Student: A lone tyrosine stands among glutamates on one face of FlgD, the basal-body rod modification protein of Marinobacterium lacunae. What does a nanobody need to bind there?

The target sequence is: MFMELLIAQLQNQDPTDPTDTAEYMNQMATLTQVESTMALSDSLEELSSSLSTSQKALQASSLVGQNIFVEAETAELDDSGTIDGAFVLSTSASDVRYTVYDSEGNRVDQISLGSQLSGTQNFTWNGAGNEAGTYTVVVEADTGDGYEEITAYLPQNVNSVTLGTSGSSLTINTDLGQFTMDDVLQIG

The starting nanobody is: QVQLVESGGGLVQAGGSLRLSCAASGRTDSIKVMGWFRQAPGKEREFVAAISWKFGTTYYADSVKGRFTISRDNAKNTVYLQMNSLKPEDTAVYYCAAALRYVPGRDEEEYDYWGQGTQVTVSS

Computed backbone of the complex, before any changes:
Amino acid sequence: MFMELLIAQLQNQDPTDPTDTAEYMNQMATLTQVESTMALSDSLEELSSSLSTSQKALQASSLVGQNIFVEAETAELDDSGTIDGAFVLSTSASDVRYTVYDSEGNRVDQISLGSQLSGTQNFTWNGAGNEAGTYTVVVEADTGDGYEEITAYLPQNVNSVTLGTSGSSLTINTDLGQFTMDDVLQIG
Amino acid sequence: QVQLVESGGGLVQAGGSLRLSCAASGRTDSIKVMGWFRQAPGKEREFVAAISWKFGTTYYADSVKGRFTISRDNAKNTVYLQMNSLKPEDTAVYYCAAALRYVPGRDEEEYDYWGQGTQVTVSS
Repeated sequence: MFMELLIAQLQNQDPTDPTDTAEYMNQMATLTQVESTMALSDSLEELSSSLSTSQKALQASSLVGQNIFVEAETAELDDSGTIDGAFVLSTSASDVRYTVYDSEGNRVDQISLGSQLSGTQNFTWNGAGNEAGTYTVVVEADTGDGYEEITAYLPQNVNSVTLGTSGSSLTINTDLGQFTMDDVLQIG
Repeated sequence: QVQLVESGGGLVQAGGSLRLSCAASGRTDSIKVMGWFRQAPGKEREFVAAISWKFGTTYYADSVKGRFTISRDNAKNTVYLQMNSLKPEDTAVYYCAAALRYVPGRDEEEYDYWGQGTQVTVSS
């Protein structure tokens, strides 16, 4: 556009008034620079959108069929015979214990893990001899004032992943509900 | 503490329906589980239903499964018991209870606070 306008101006230039052409070309150069800046901005947005879409597709392909550890009360005991879990301590605990209840609410086990350092800690319940199904797991920590419940993170199998538009987070679909990546403590 | 007030009890014909409510007040941000128990004359108090506050996990006594539904409204700090297909053997004083620890809520000993009870009478 700028070059076409410049060529047209030169072809029709009045040699007695070159100042008007110079001012017009300066204004057009400024507009051309603005257009170039906007086009670059648009290209960066397109690239960002393309990267976001590619990243979401890669995340989705790696998540379906995997377990994610999210805040939960329940987990499934399947043919593996175990339930994995996690918790996060802000300070060290003199003991952490977890209690497992069956689908009827009966206590089936209680395990003491002993002292635990701050940070993310994992455990595995050996559920051998118990029926497959849904179990409730409650984690408690004693940091000096007796046991208090802390958040349990339990595995949920990813059934599907819903891709959103550019700029939106993935939605991770499980039997427990929908989650975003911000809800996930760990994968696998 | 926590104060629990039951309402919605009354007289109803067999096969009918009734909805109990239990409103919690006080330090309700500490409640982890709410439940319903009932006590018929001359009998021990028995578990009816429980619901966890955060995730809505529910447990029911076998005698009420399929007929009763427990639900909660966290904004109103209220738990409900929808009782359908009522039978004369459902006649009892119904108690609301709240636990400040995360438990399934089947046992009385798990609960820290109790309401005054509301009478439900099912006539034949």

Tutor: Every structure and binding effect here is a computed prediction, with no experimental measurement behind it. Residues are numbered sequentially along each chain, not by an antibody scheme. Each variant comes from the best design so far, the parent.

Student: Would Tyr102→Pro, in the binder's CDR3, help or hurt the interaction?

Tutor: It is predicted to help greatly. The starting design has no reliable placement on the target, whereas Pro102 settles against target Glu149. Proline may steady the loop, or the tyrosine may simply fit badly. This variant becomes the parent.

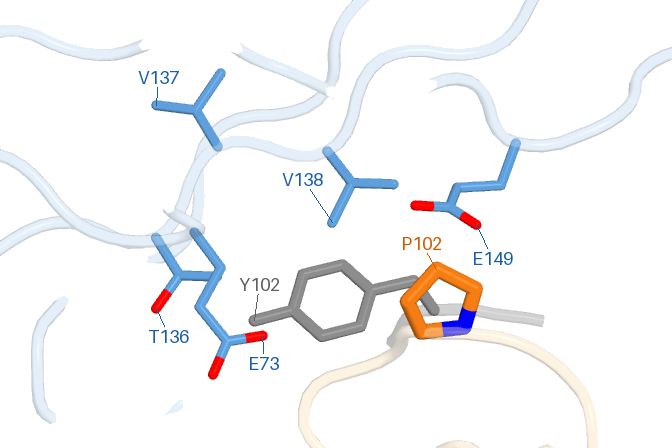
Tyr102→Pro, with the old side chain gray, the new one orange and target residues, including Val138 and Glu149, blue. These views use one predicted model apiece and draw its polar contacts as dashes; the text follows the consensus of the predictions, so the two can differ.

Student: Is the effect of Lys54→Gly, in CDR2, on affinity positive, negative or null?

Tutor: Strongly negative, by prediction. Lys54 forms a salt bridge with target Glu71, and with glycine the binding mode becomes uncertain. Either the missing charge or a floppier loop could be responsible. Lys54 stays.

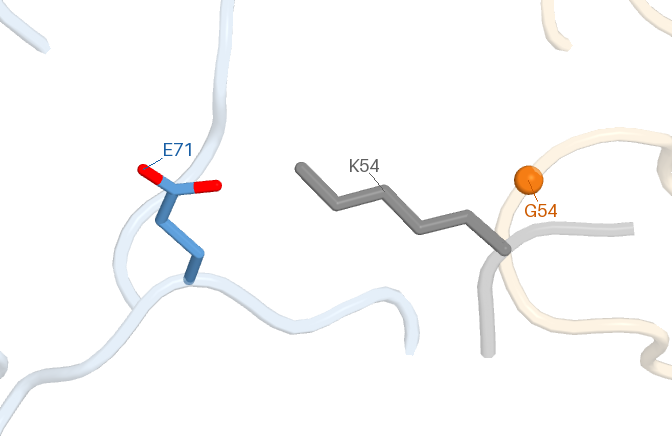
Lys54→Gly beside target Glu71.

Student: If CDR3 carried Arg106→His, would binding get stronger?

Tutor: No, it is expected to weaken. Arg106 hydrogen-bonds to the backbone of target Glu104 and rests against Glu104 and Gly105. Histidine instead touches and hydrogen-bonds to target Asn106, while binder Tyr59 loses contact with target Ser103. The ring may sit awkwardly against this target loop, and the edit is dropped.

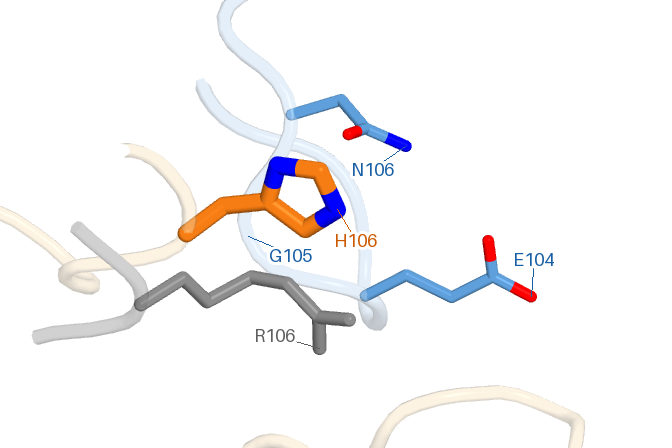
Arg106→His with target Glu104, Gly105 and Asn106.

Student: Might the Gly105→Val variant, next door in the binder, be expected to bind more poorly?

Tutor: No, it is predicted to bind better. The glycine has no lasting contact, but Val105 makes a backbone-to-backbone hydrogen bond with target Gly105. Binder Arg106 gains a salt bridge to target Glu104, though it and binder Pro104 stop touching target Gly105. Valine's branched side chain may favor a backbone shape suited to this pairing. Val105 is carried forward.

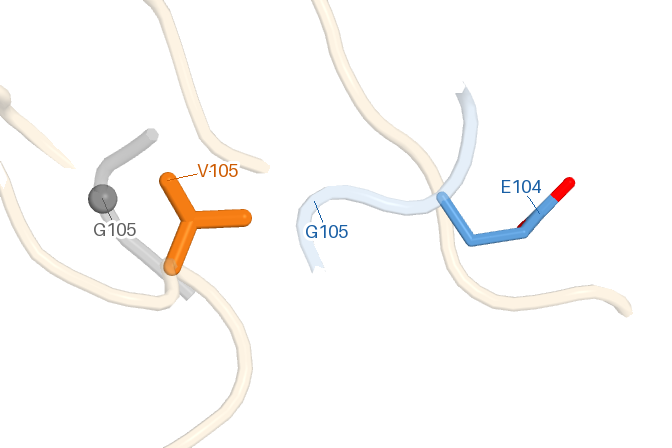
Binder Gly105→Val opposite target Glu104 and Gly105.

Student: Would Lys32→Pro, in CDR1, help or hurt?

Tutor: It is predicted to hurt badly. Lys32 pairs with the charge of target Glu149, and the proline variant finds no convincing position on the target. Proline removes the positive charge and restricts the backbone, and either could matter. The parent stands.

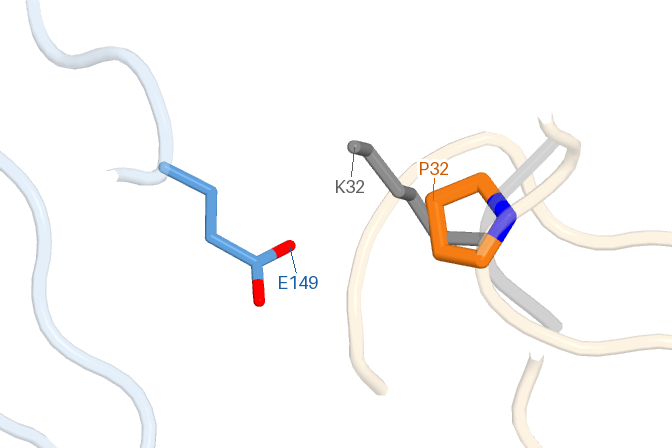
Lys32→Pro near target Glu149.

Student: And is the effect of Lys32→Arg positive, negative or null?

Tutor: Positive, in the model. Arg32 keeps the salt bridge to target Glu149, lies against that residue and adds a bridge to target Glu73. Its broad guanidinium group seems suited to serving two carboxylates. The bridge from binder Lys54 to target Glu71 disappears, so that pair is apparently dispensable here. Arg32 joins the parent.

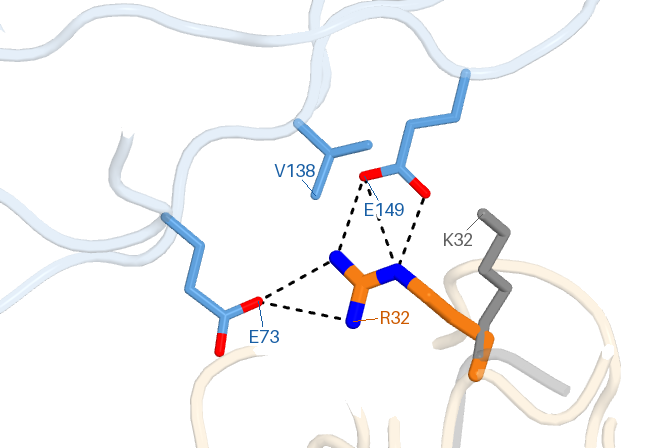
Lys32→Arg with target Glu73, Val138 and Glu149.

Student: If the binder carried Val105→His, would it hold the target more tightly?

Tutor: No, predicted binding is far weaker. Val105 nestles against target Gly105 and bonds to its backbone, while histidine leaves no trustworthy arrangement of the complex. A larger, polar ring may not fit where the two backbones come so close. Valine remains.

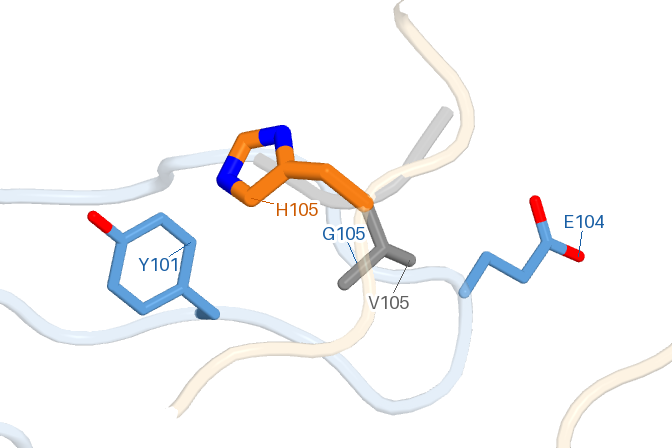
Val105→His with target Tyr101, Glu104 and Gly105.

Student: With Val105 and Arg32 in place, might Arg106→His be expected to bind more poorly?

Tutor: Yes, poorer binding is expected again. Histidine preserves the contact with target Glu104 and the hydrogen bond to its backbone, but lacks the salt bridge. That loss need not be the cause, since the edit also introduces a rigid ring. The parent keeps arginine.

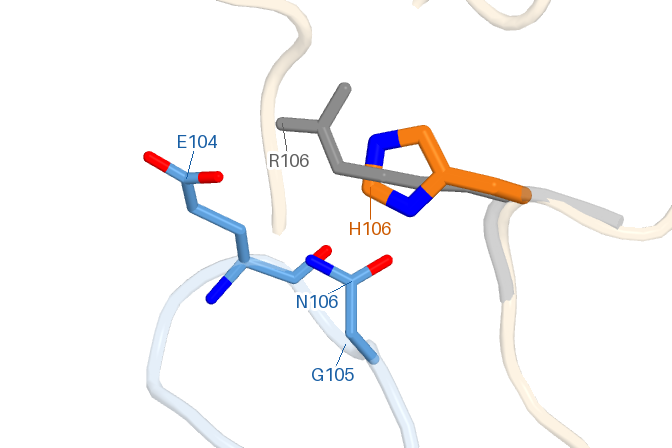
Arg106→His in the updated parent, with target Glu104, Gly105 and Asn106.

Student: Would Tyr59→Arg, in CDR2, help or hurt?

Tutor: It hurts severely in the prediction. Tyr59 lies across target Ser103, Glu104 and Gly105 and hydrogen-bonds to target Thr136. With arginine, the nanobody cannot be placed with confidence. Even beside an acidic loop, charge seems a poor substitute for a flat ring tipped with a hydroxyl. Tyr59 is retained.

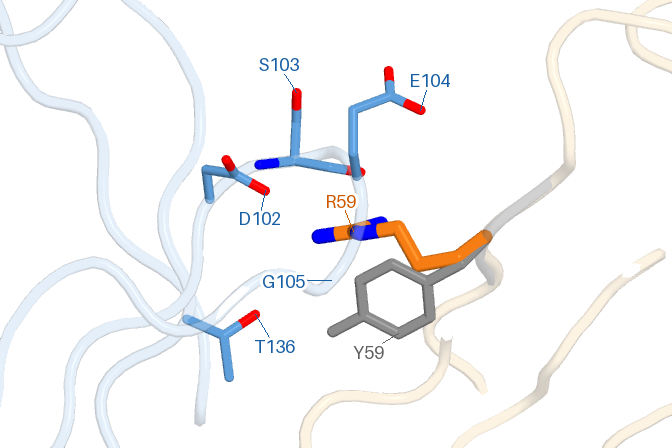
Tyr59→Arg laid onto the parent's pose, with target Ser103, Glu104, Gly105 and Thr136.

Student: Is the effect of Arg106→Tyr on affinity positive, negative or null?

Tutor: The computed effect is strongly negative. Arginine's hydrogen bond and salt bridge to target Glu104 give way to a complex with no well-defined geometry. Together with histidine, this suggests that rings are poorly accommodated here. The edit is discarded.

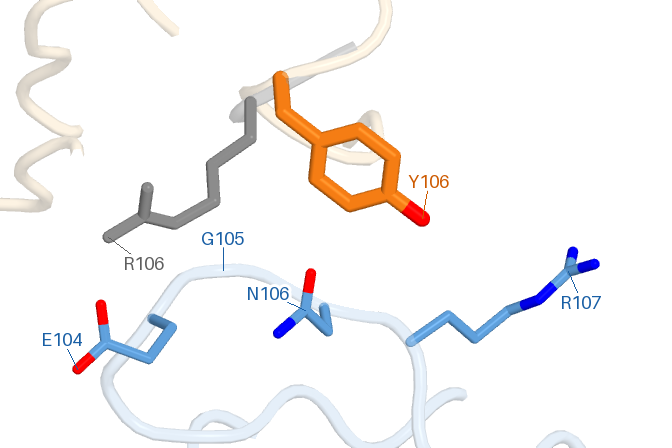
Arg106→Tyr alongside target residues Glu104 through Arg107.

Student: If CDR3 carried Pro102→Phe, would binding get stronger?

Tutor: Yes, it is predicted to strengthen. In this parent Pro102 touches target Val138. Phe102 covers target Tyr101, Thr136 and Val138, and its backbone hydrogen-bonds to Tyr101, that lone tyrosine. Binder Thr57 now meets target Thr74, and binder Arg101 gains a salt bridge to target Glu140, though it also nears the like charge of target Arg97.

The phenyl ring probably suits this small nonpolar patch. The starting tyrosine differs only by a hydroxyl, but it sits in a design without Arg32 and Val105, so the hydroxyl cannot be singled out. Phe102 enters the parent.

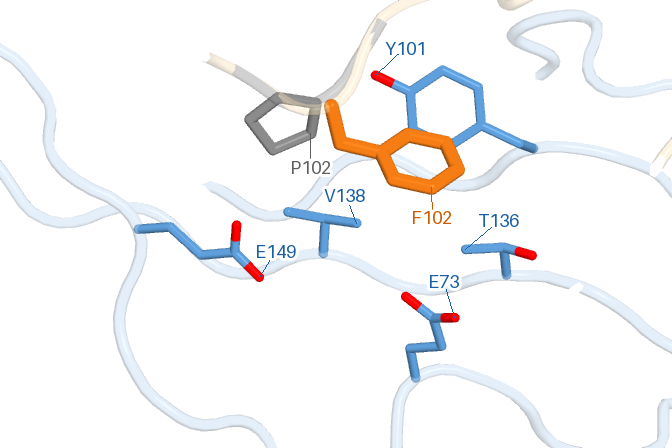
Pro102→Phe with target Tyr101, Thr136 and Val138.

Student: Might the Arg32→Trp variant bind more poorly?

Tutor: Yes, weaker binding is expected. Tryptophan still leans on target Glu149 but forms neither of arginine's salt bridges. Binder Lys54 regains its bridge to target Glu71, evidently without making up the difference. Position 32 appears to need positive charge more than bulk, and Arg32 stays.

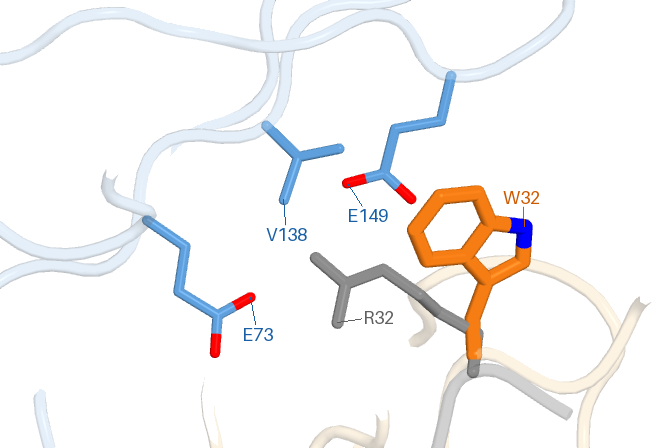
Arg32→Trp with target Glu73, Val138 and Glu149.

Student: Would Pro104→Ser, in CDR3, help or hurt?

Tutor: Neither, really, as modelled. Proline rests on target Tyr101, whereas serine hydrogen-bonds to the backbone of target Arg107. One modest contact may be replacing another of similar worth. The parent keeps proline.

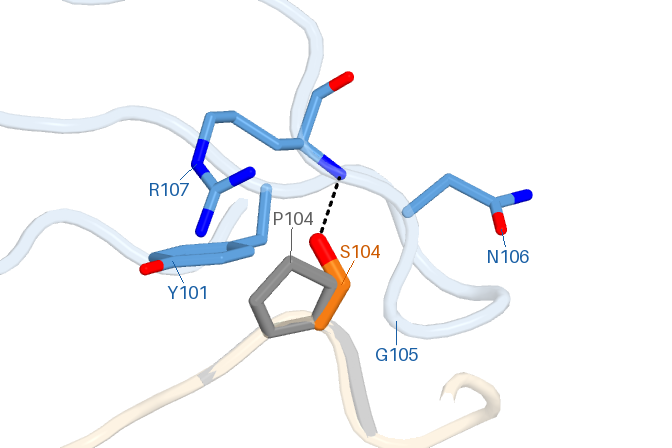
Pro104→Ser with target Tyr101 and Arg107.

Student: Is the effect of Arg106→Gly positive, negative or null?

Tutor: Roughly null, by prediction. Glycine gives up all of arginine's interactions with target Glu104 and makes no stable contact of its own, so contacts alone don't explain the result. It suggests that histidine and tyrosine suffer more from the rings they add than from the salt bridge they remove. With no gain, Arg106 remains.

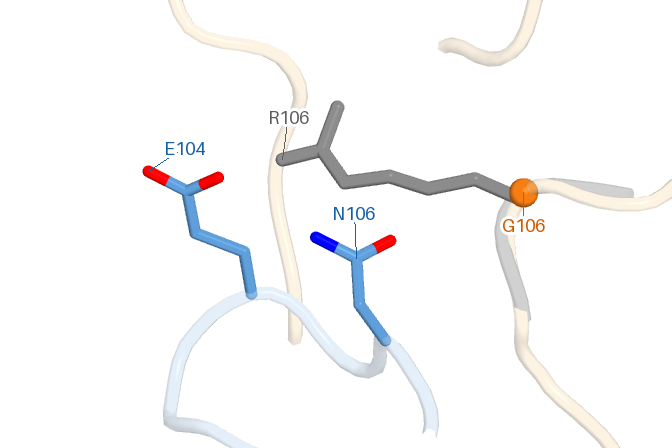
Arg106→Gly near target Glu104 and Asn106.

Student: If the binder carried Val105→Tyr, would its binding get stronger?

Tutor: No, it is predicted to weaken instead. Tyrosine hydrogen-bonds to the backbone of target Ser103 and Gly105 and touches Glu104 and Gly105, but valine's backbone-to-backbone bond is gone. Binder Tyr59 also loses target Ser103 and Glu104, and binder Thr57 loses target Thr74. The large ring may win its contacts at CDR2's expense. Val105 is kept.

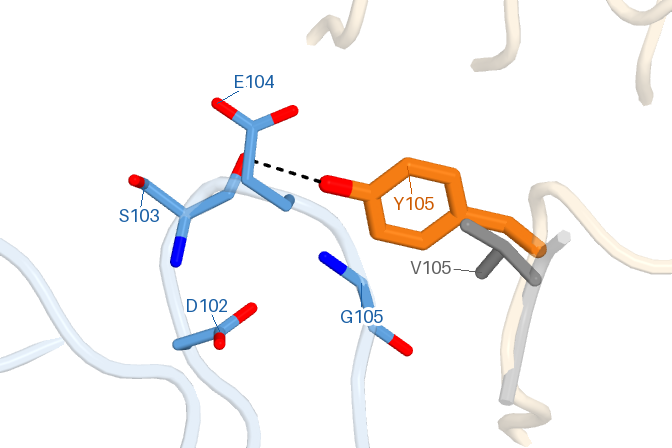
Val105→Tyr alongside target residues Asp102 through Gly105.

Student: Might the Thr57→Ser variant, in CDR2, be expected to bind more poorly?

Tutor: No, similar binding is expected. Serine keeps the hydrogen bond to target Glu73 and adds another from its own backbone. It loses threonine's contact with target Thr74, and binder Tyr59 slips off target Glu104. The gains and losses seem to cancel, and the parent is unchanged.

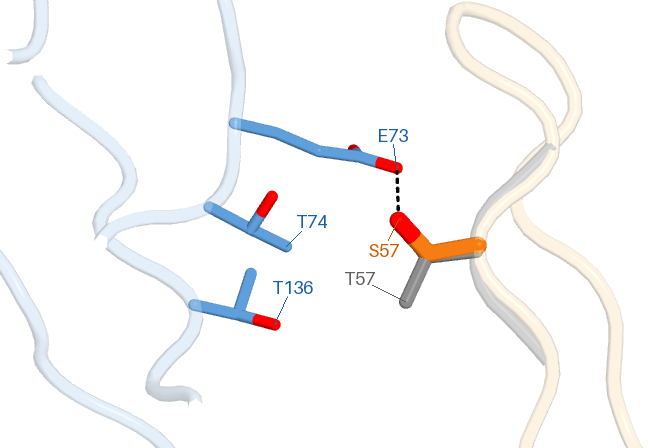
Thr57→Ser with target Glu73, Thr74 and Thr136.

Student: Which design comes out best overall?

Tutor: The one carrying Lys32→Arg, Gly105→Val and Tyr102→Phe, the last reached by way of proline. It is predicted to bind far better than the start, and its interface is modelled with confidence.

Its sequence is: QVQLVESGGGLVQAGGSLRLSCAASGRTDSIRVMGWFRQAPGKEREFVAAISWKFGTTYYADSVKGRFTISRDNAKNTVYLQMNSLKPEDTAVYYCAAALRFVPVRDEEEYDYWGQGTQVTVSS

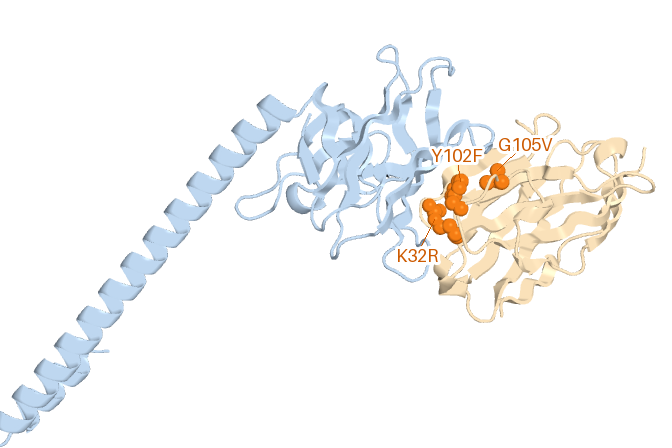
The whole final complex, with the target pale blue, the binder pale orange and the side chains that differ from the start as orange spheres.

Student: So what does this target want from a binder?

Tutor: The predictions favor nonpolar packing with well-placed positive charge around it. Binder position 102 does best with phenylalanine over target Tyr101, Thr136 and Val138, and position 32 with arginine reaching target Glu73 and Glu149. Along the target's Ser103 to Gly105 loop, they favor tyrosine at binder position 59 and a compact valine at 105, which pairs backbone to backbone.

There is some freedom elsewhere in the binder: serine is tolerated at 57 and 104, and glycine at 106, so a visible salt bridge is not always a needed one. The predictions argue against histidine or tyrosine at 105 and 106, proline or tryptophan at 32, glycine in place of Lys54, and arginine in place of Tyr59, however acidic the surface looks.